Student: How does an antibody grip a site where acidic and basic side chains sit side by side on beta strands, next to hydrophobic patches? The target is a DUF6894 family protein from Phyllobacterium.

Target sequence: MPSFRFEFHEGTKNNDITVEFIDHEAALAEAKRAAGKMLVDSAIDPAEWLIRVYNDSEELIGTIFRNDLLNG

Starting antibody Fv: VH: EVQLLESGGGLVQPGGSLRLSCAVSGITFSEYYMNWVRQAPGKGLEWIGIIWSNGDTNYATWAKGRFTISRDNSKNTVYLQMNSLRAEDTAVYYCARSLTYRRVPRGIDLWGQGTLVTVSS VL: DIQMTQSPSSVSASVGDRVTITCQSSPSSPTVLLSWYQQKPGKAPKLLIYEAFSLQSGVPSRFSGSGSGTDFTLTISSLQPEDFATYYCGGYYSSLKTSTFGGGTKVEIK

Folding the sequences together gives this model.
């Protein structure tokens, strides 16, 4: 299965994990689920964060902003 | 800290060529991604291109074929070769370093003072 | 190439005003790494914000950024005399490995 790198960016800090998924769409679906969990678990309302998903060629394939979930 | 200094600007006739240099202080220059950006008098910023640490380059569509970026890591220097110059190329030319994380540019965090190129008959 | 549509092109404001500047990346560009710059006459641009919302070291906290989809905003919460300048958004599009700048916003004294 292809690898995808999830970059979690909060304020000025980054934390990365690499996870295997069947395809690009499965990786983005998990990123959206993780973002939803981050929103529920976070106590810091004014803090900005995002999740970026990269494929195994380091191409950026998607970004989930905190505000995408709030404005939905 | 790291400093950038452009040189080589001046007056050149249309159709002419000019090579700009950017001296970069810092022992880790070979790891930097370097950009050239220009600004015509009274106008906005215009990105020209980038040279990656491995020497690969990417350019704005309008710059391809006339402008070439190169680097010499032994001299801590980036170059912009400009050919077939036109009046609209009159601008201040900046070299600038990319802010990076995990080999991805995130912004342009360090800029030189700029060097003026004037293309005039 | 990425198209960065920045608005307004200028704003007249007074000290203490809240100023908002917007930047939109092309709808055909799936993702952009977005940054904001300040430029004063005769000087090089200065990075204010990277990654849509991250404040560069030494930048006052009255500057903030946000993003959603392809829409990005720079906000100055209470304009100071030193903030009269021209502001640019800039974007990096990783699939093309190219960057572009918005057209700029001149913030002038009213």

Tutor: It has to cover the hydrophobic groups while placing its charges with care, since an attractive partner can have a repulsive neighbour. All the structures and binding outcomes here are computed, and none is measured. H: and L: mark the antibody's heavy and light chains, residues without a prefix are the target's, and numbering is sequential along each chain.

In the starting design, our first reference, CDR-H3 meets the charged area around R5, E7 and D16. CDR-L2 lies against H9 and L50, CDR-L1 and CDR-L3 reach L60, and the light framework touches F65, N67 and D68.

Student: What happens with L:T31V, L:A52L and L:F53Y together?

Tutor: Predicted affinity is far lower. In the reference, L:T31 rests on L60 and G62, L:A52 grazes F65, and L:F53 nestles among H9, G11, E48, W49 and L50. The variant cannot be placed reliably on the target, so its contacts are unknown, and the blame cannot be divided among the mutations.

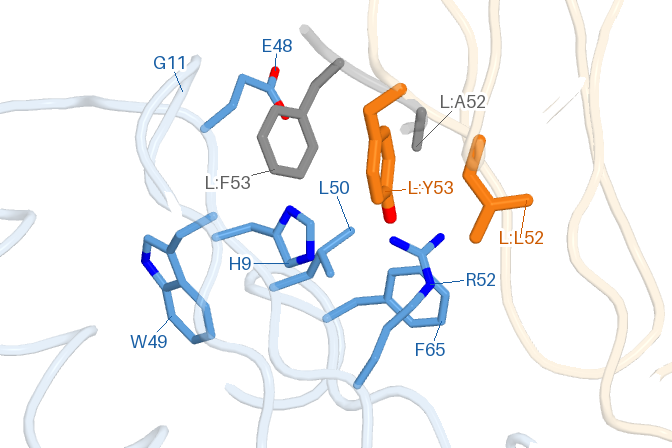
L:F53Y and L:A52L are shown near H9, W49, L50 and F65, with old side chains gray, new ones orange and target residues blue. In every panel, a dashed line is a polar contact in that particular model; a bond that most other predictions lack is treated as absent in the text.

Student: And L:S54N, in CDR-L2?

Tutor: It is predicted to be very harmful. The serine hydrogen-bonds to H9 and the backbone of G11, while the variant has no dependable binding geometry. Asparagine is also polar, but its longer side chain may not fit the same spacing.

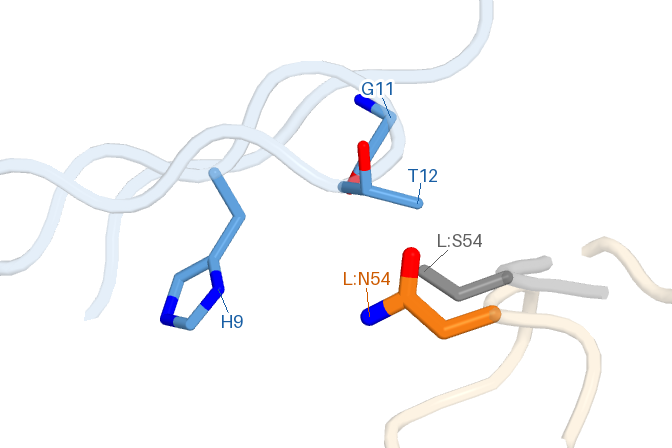
L:S54N is shown with H9, G11 and T12.

Student: What about L:S54W?

Tutor: This variant is much less likely to bind, by the model, and its placement is uncertain. Tryptophan replaces the small hydroxyl beside H9 and G11 with a bulky ring system, which suggests that room there is limited.

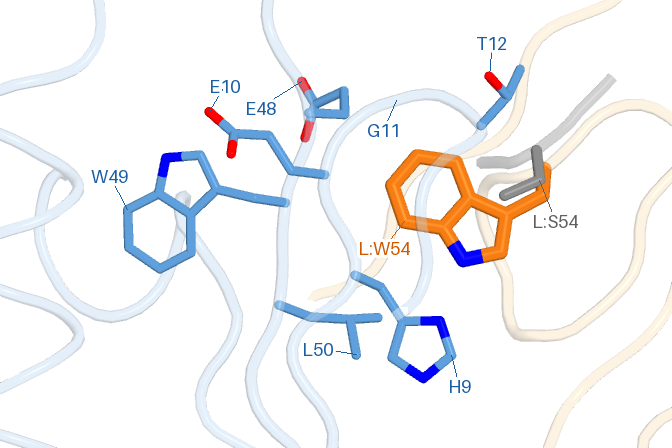
L:S54W appears beside H9 to T12 and E48 to L50.

Student: How does L:F53N fare?

Tutor: It is expected to reduce affinity sharply. No trustworthy complex emerges, but a small polar amide probably cannot replace the broad face that phenylalanine presents to H9, W49, L50 and their neighbours.

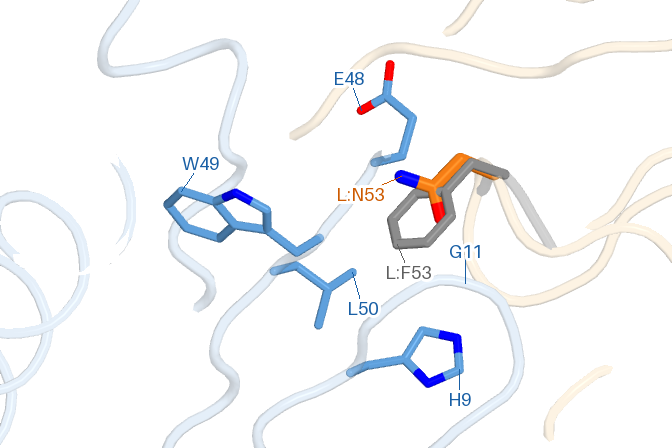
L:F53N is laid onto the reference pose, among H9, G11, E48, W49 and L50.

Student: What if H:Y101D is paired with L:E51F?

Tutor: The pair is predicted to be strongly harmful. H:Y101 lies against E7, N14 and D16 and hydrogen-bonds to D16, while L:E51 touches H9 and forms a salt bridge with R52. Aspartate would bring negative charge to an acidic patch, and phenylalanine cannot keep the salt bridge. Either could matter, and there is no reliable structure to inspect.

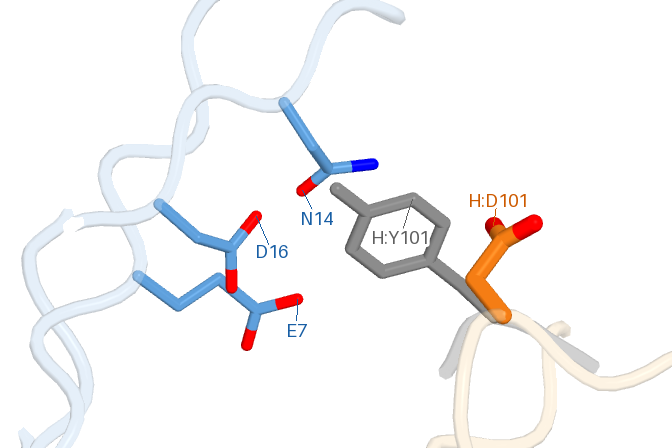
H:Y101D is overlaid on the reference pose, near E7, N14 and D16.

Student: What does L:L33I do, in CDR-L1?

Tutor: It is expected to enhance affinity, and this variant becomes the reference. Leucine and isoleucine both sit against R52 and L60, so the contacts do not explain the gain. Branching closer to the backbone may give a better fit or steady the loop.

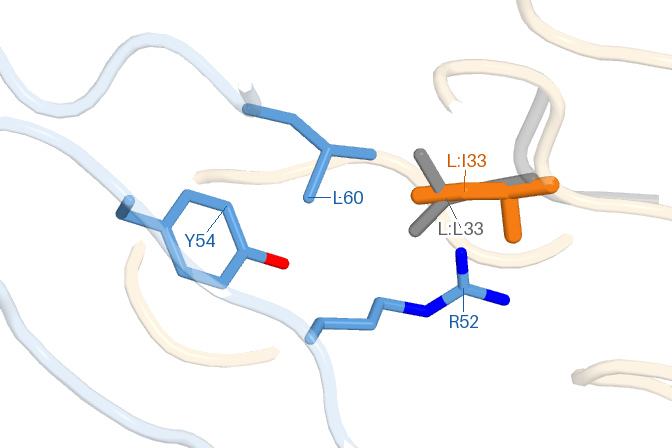
L:L33I is shown with R52, Y54 and L60.

Student: On that reference, what about L:T31K?

Tutor: Predicted affinity is much lower. Threonine touches L60 here, and the lysine variant finds no convincing position on the target. A long, positively charged side chain may be a poor match for this stretch.

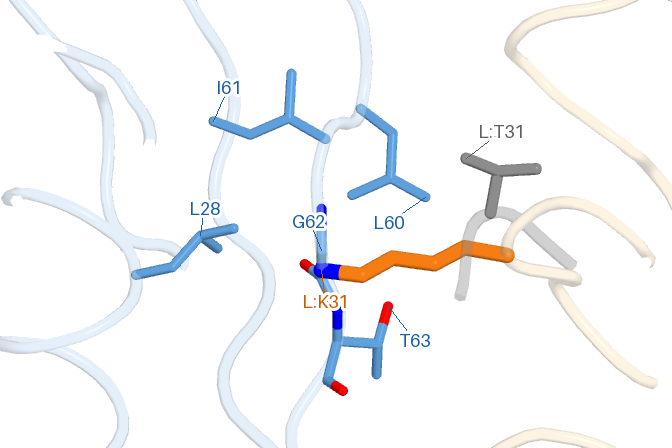
L:T31K is superimposed on the reference pose, beside L60, I61, G62 and T63.

Student: And the opposite charge, L:T31E?

Tutor: It is predicted to be harmless, with affinity about the same, so the reference keeps threonine. Glutamate extends the contact from L60 to I61 and G62 and hydrogen-bonds to T63. Meanwhile L:S94 loses its packing against L60, which may offset those additions.

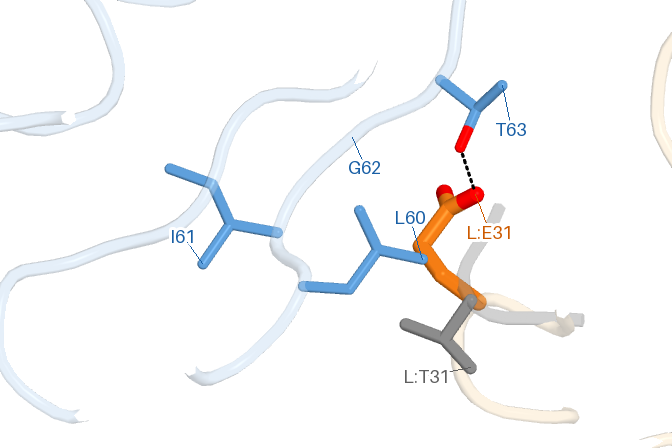
L:T31E is drawn alongside L60, I61, G62 and T63.

Student: What comes of L:I33R with L:L55R?

Tutor: By the model, binding becomes far less likely. L:I33 leans on R52 and L60, whereas L:L55 only brushes T12. Arginine at L:33 could be repelled by R52, but the variant's geometry is unresolved and neither mutation is tested alone.

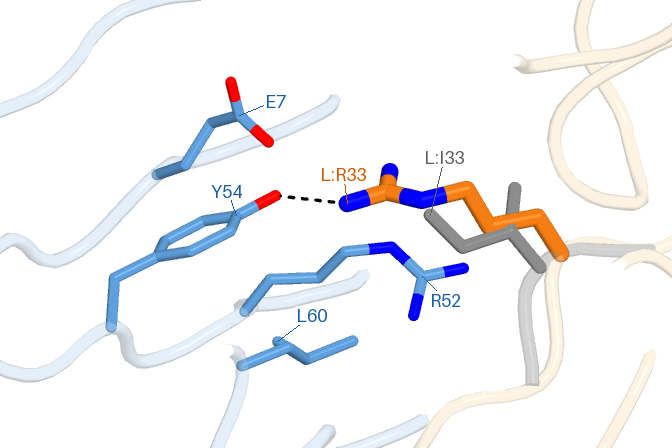
L:I33R is shown with E7, R52, Y54 and L60.

Student: What about L:F53Y by itself?

Tutor: Even alone, it is expected to reduce affinity greatly, and no credible complex results. Tyrosine adds just a hydroxyl, so the niche formed by H9, G11 and E48 to L50 may lack the space or a polar partner for it. This mutation could be enough to account for the first variant's result.

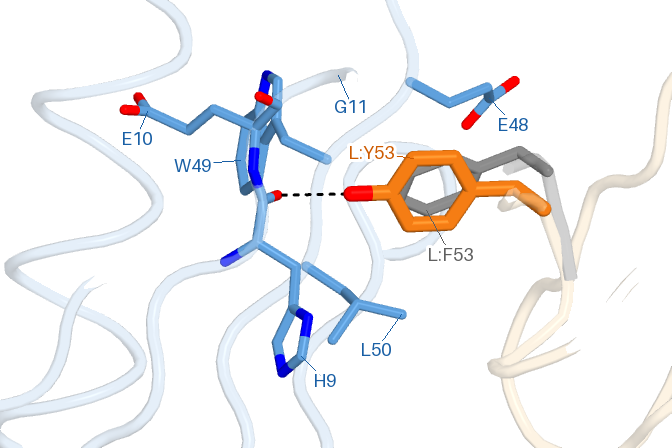
L:F53Y appears among H9, G11, E48, W49 and L50.

Student: How do L:P30G, L:T31E and L:S94D do together?

Tutor: The combination is predicted to be helpful, and all three enter the reference. Where threonine touches only L60, L:E31 runs along L60, I61 and G62 and hydrogen-bonds to both the side chain and backbone of T63. L:D94 keeps serine's packing against L60 and adds a hydrogen bond to its backbone. Neither proline nor glycine at L:30 makes lasting contact.

Carboxylates are good hydrogen-bond acceptors, which may suit this stretch. Since L:T31E alone is neutral, the gain seems to need one or both of its companions, perhaps with glycine letting the loop adjust.

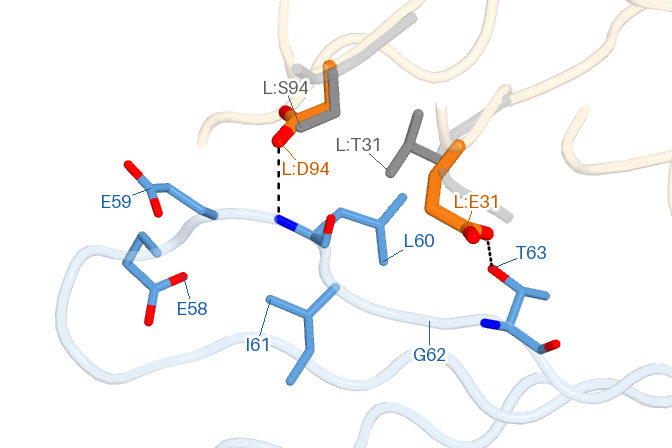
L:T31E and L:S94D are shown along the target segment from E58 to T63.

Student: What follows from L:I33V, L:F53M and L:D94G in one variant?

Tutor: Together they are predicted to be very harmful, and the variant cannot be positioned with any certainty. Valine offers less surface to R52 and L60, methionine puts a flexible chain in place of the flat ring beside H9 and L50, and glycine removes the side chain that meets L60. Each could loosen the fit, but their effects cannot be separated.

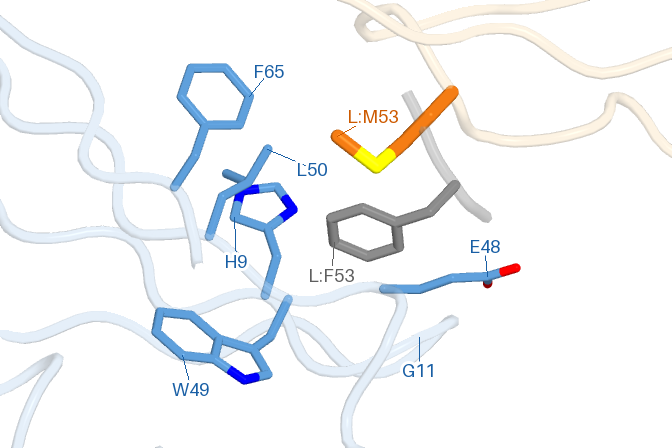
L:F53M is shown with H9, G11, E48, W49, L50 and F65.

Student: How does L:S54N behave on the current reference?

Tutor: Predicted affinity is again far lower. In this reference, serine hydrogen-bonds to the G11 backbone and rests against T12. Asparagine keeps that bond but loses the T12 contact, so preserving a hydrogen bond is apparently not enough when the shape changes.

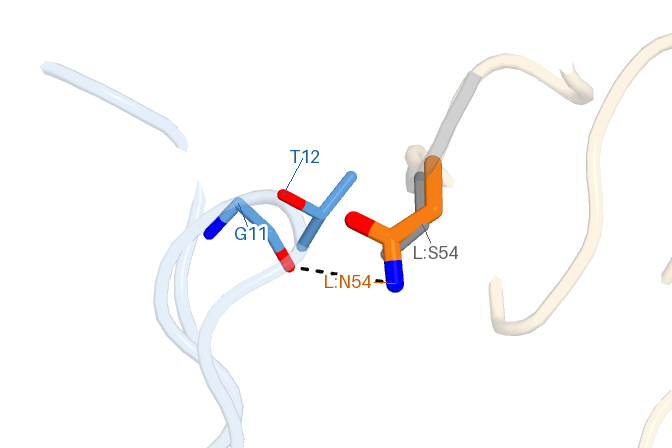
L:S54N is drawn beside G11 and T12.

Student: What about L:Y92F with L:S99T, in CDR-L3?

Tutor: This variant is more likely to bind, by the model, and both mutations join the reference. Neither position has a lasting contact with the target, before or after. Elsewhere, L:E31 stops touching I61 and L:I33 stops touching L60, so the contacts do not account for the gain. An effect on the antibody's own packing or loop shape is possible, from either mutation or both.

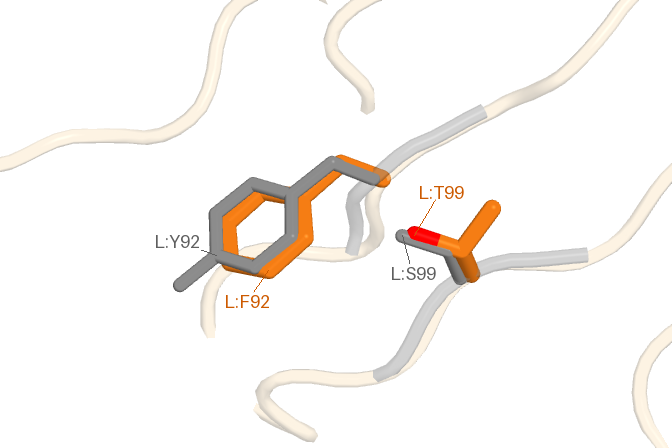
L:Y92F and L:S99T are shown, with no target residue near enough to be drawn.

Student: And H:R102D together with L:E31H?

Tutor: They are expected to reduce affinity greatly, so the reference stands. H:R102 lies against the similarly charged R5 but forms a salt bridge with D16. Aspartate gains a salt bridge with R5, yet now sits near the negative charges of E7 and D16. Next door, H:Y101 loses its packing against both of those residues and its hydrogen bond to D16.

At L:31, histidine touches L60 and I61 and hydrogen-bonds to the L60 backbone, but glutamate's bonds to T63 and its contact with G62 are gone. Either mutation could be responsible. The change at H:102 illustrates how relieving one repulsion can create others.

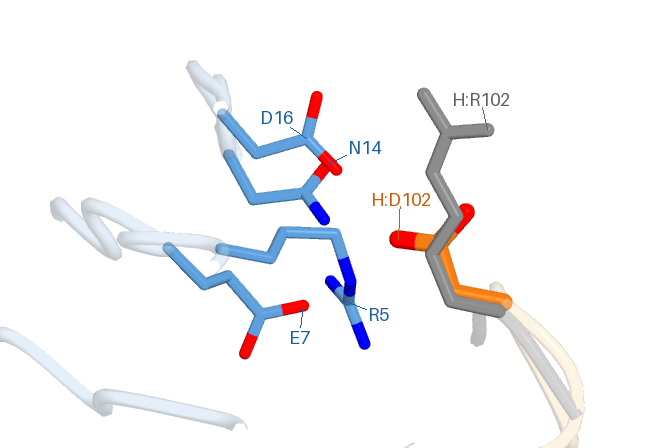
H:R102D appears with R5, E7, N14 and D16.

Student: Which design comes out best overall?

Tutor: It is the reference carrying L:P30G, L:T31E, L:L33I, L:Y92F, L:S94D and L:S99T, with the heavy chain unchanged. Its predicted affinity is far higher than the starting design's, and its interface is modelled with confidence.

Final antibody Fv: VH: EVQLLESGGGLVQPGGSLRLSCAVSGITFSEYYMNWVRQAPGKGLEWIGIIWSNGDTNYATWAKGRFTISRDNSKNTVYLQMNSLRAEDTAVYYCARSLTYRRVPRGIDLWGQGTLVTVSS VL: DIQMTQSPSSVSASVGDRVTITCQSSPSSGEVILSWYQQKPGKAPKLLIYEAFSLQSGVPSRFSGSGSGTDFTLTISSLQPEDFATYYCGGFYDSLKTTTFGGGTKVEIK

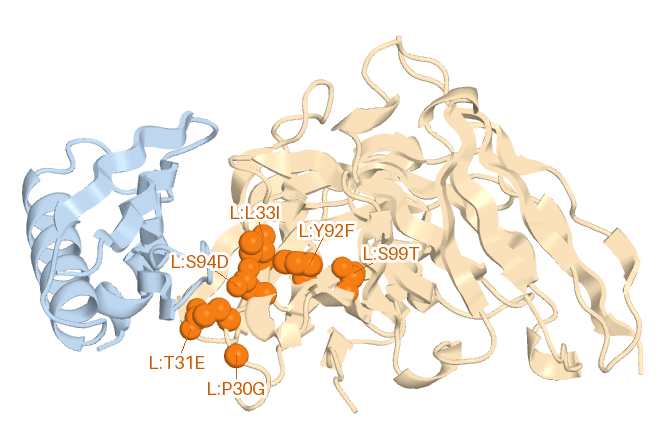
The whole final complex is shown with the target pale blue, the antibody pale orange and the side chains that differ from the start as orange spheres.

Student: So what does this target want from a binder?

Tutor: The predictions favor a closely fitted CDR-L2, with phenylalanine at L:53 against H9, W49 and L50, and a small serine at L:54 beside H9 and G11. Around L60, they favor isoleucine at L:33, and acidic side chains at L:31 and L:94 in combination with glycine at L:30. Phenylalanine at L:92 and threonine at L:99 are favored as a pair, apparently indirectly.

In the charged area, the best model keeps H:Y101 and H:R102 on D16, H:R106 paired with E7, and L:E51 paired with R52. The light framework adds contacts with F65, N67 and D68. None of these antibody residues is mutated alone, so their individual worth is uncertain.

The predictions argue against tyrosine or asparagine at L:53, larger side chains at L:54, and lysine at L:31. They also suggest weighing any new charge against all of its neighbours, because a new salt bridge on this mixed surface can come with new repulsions.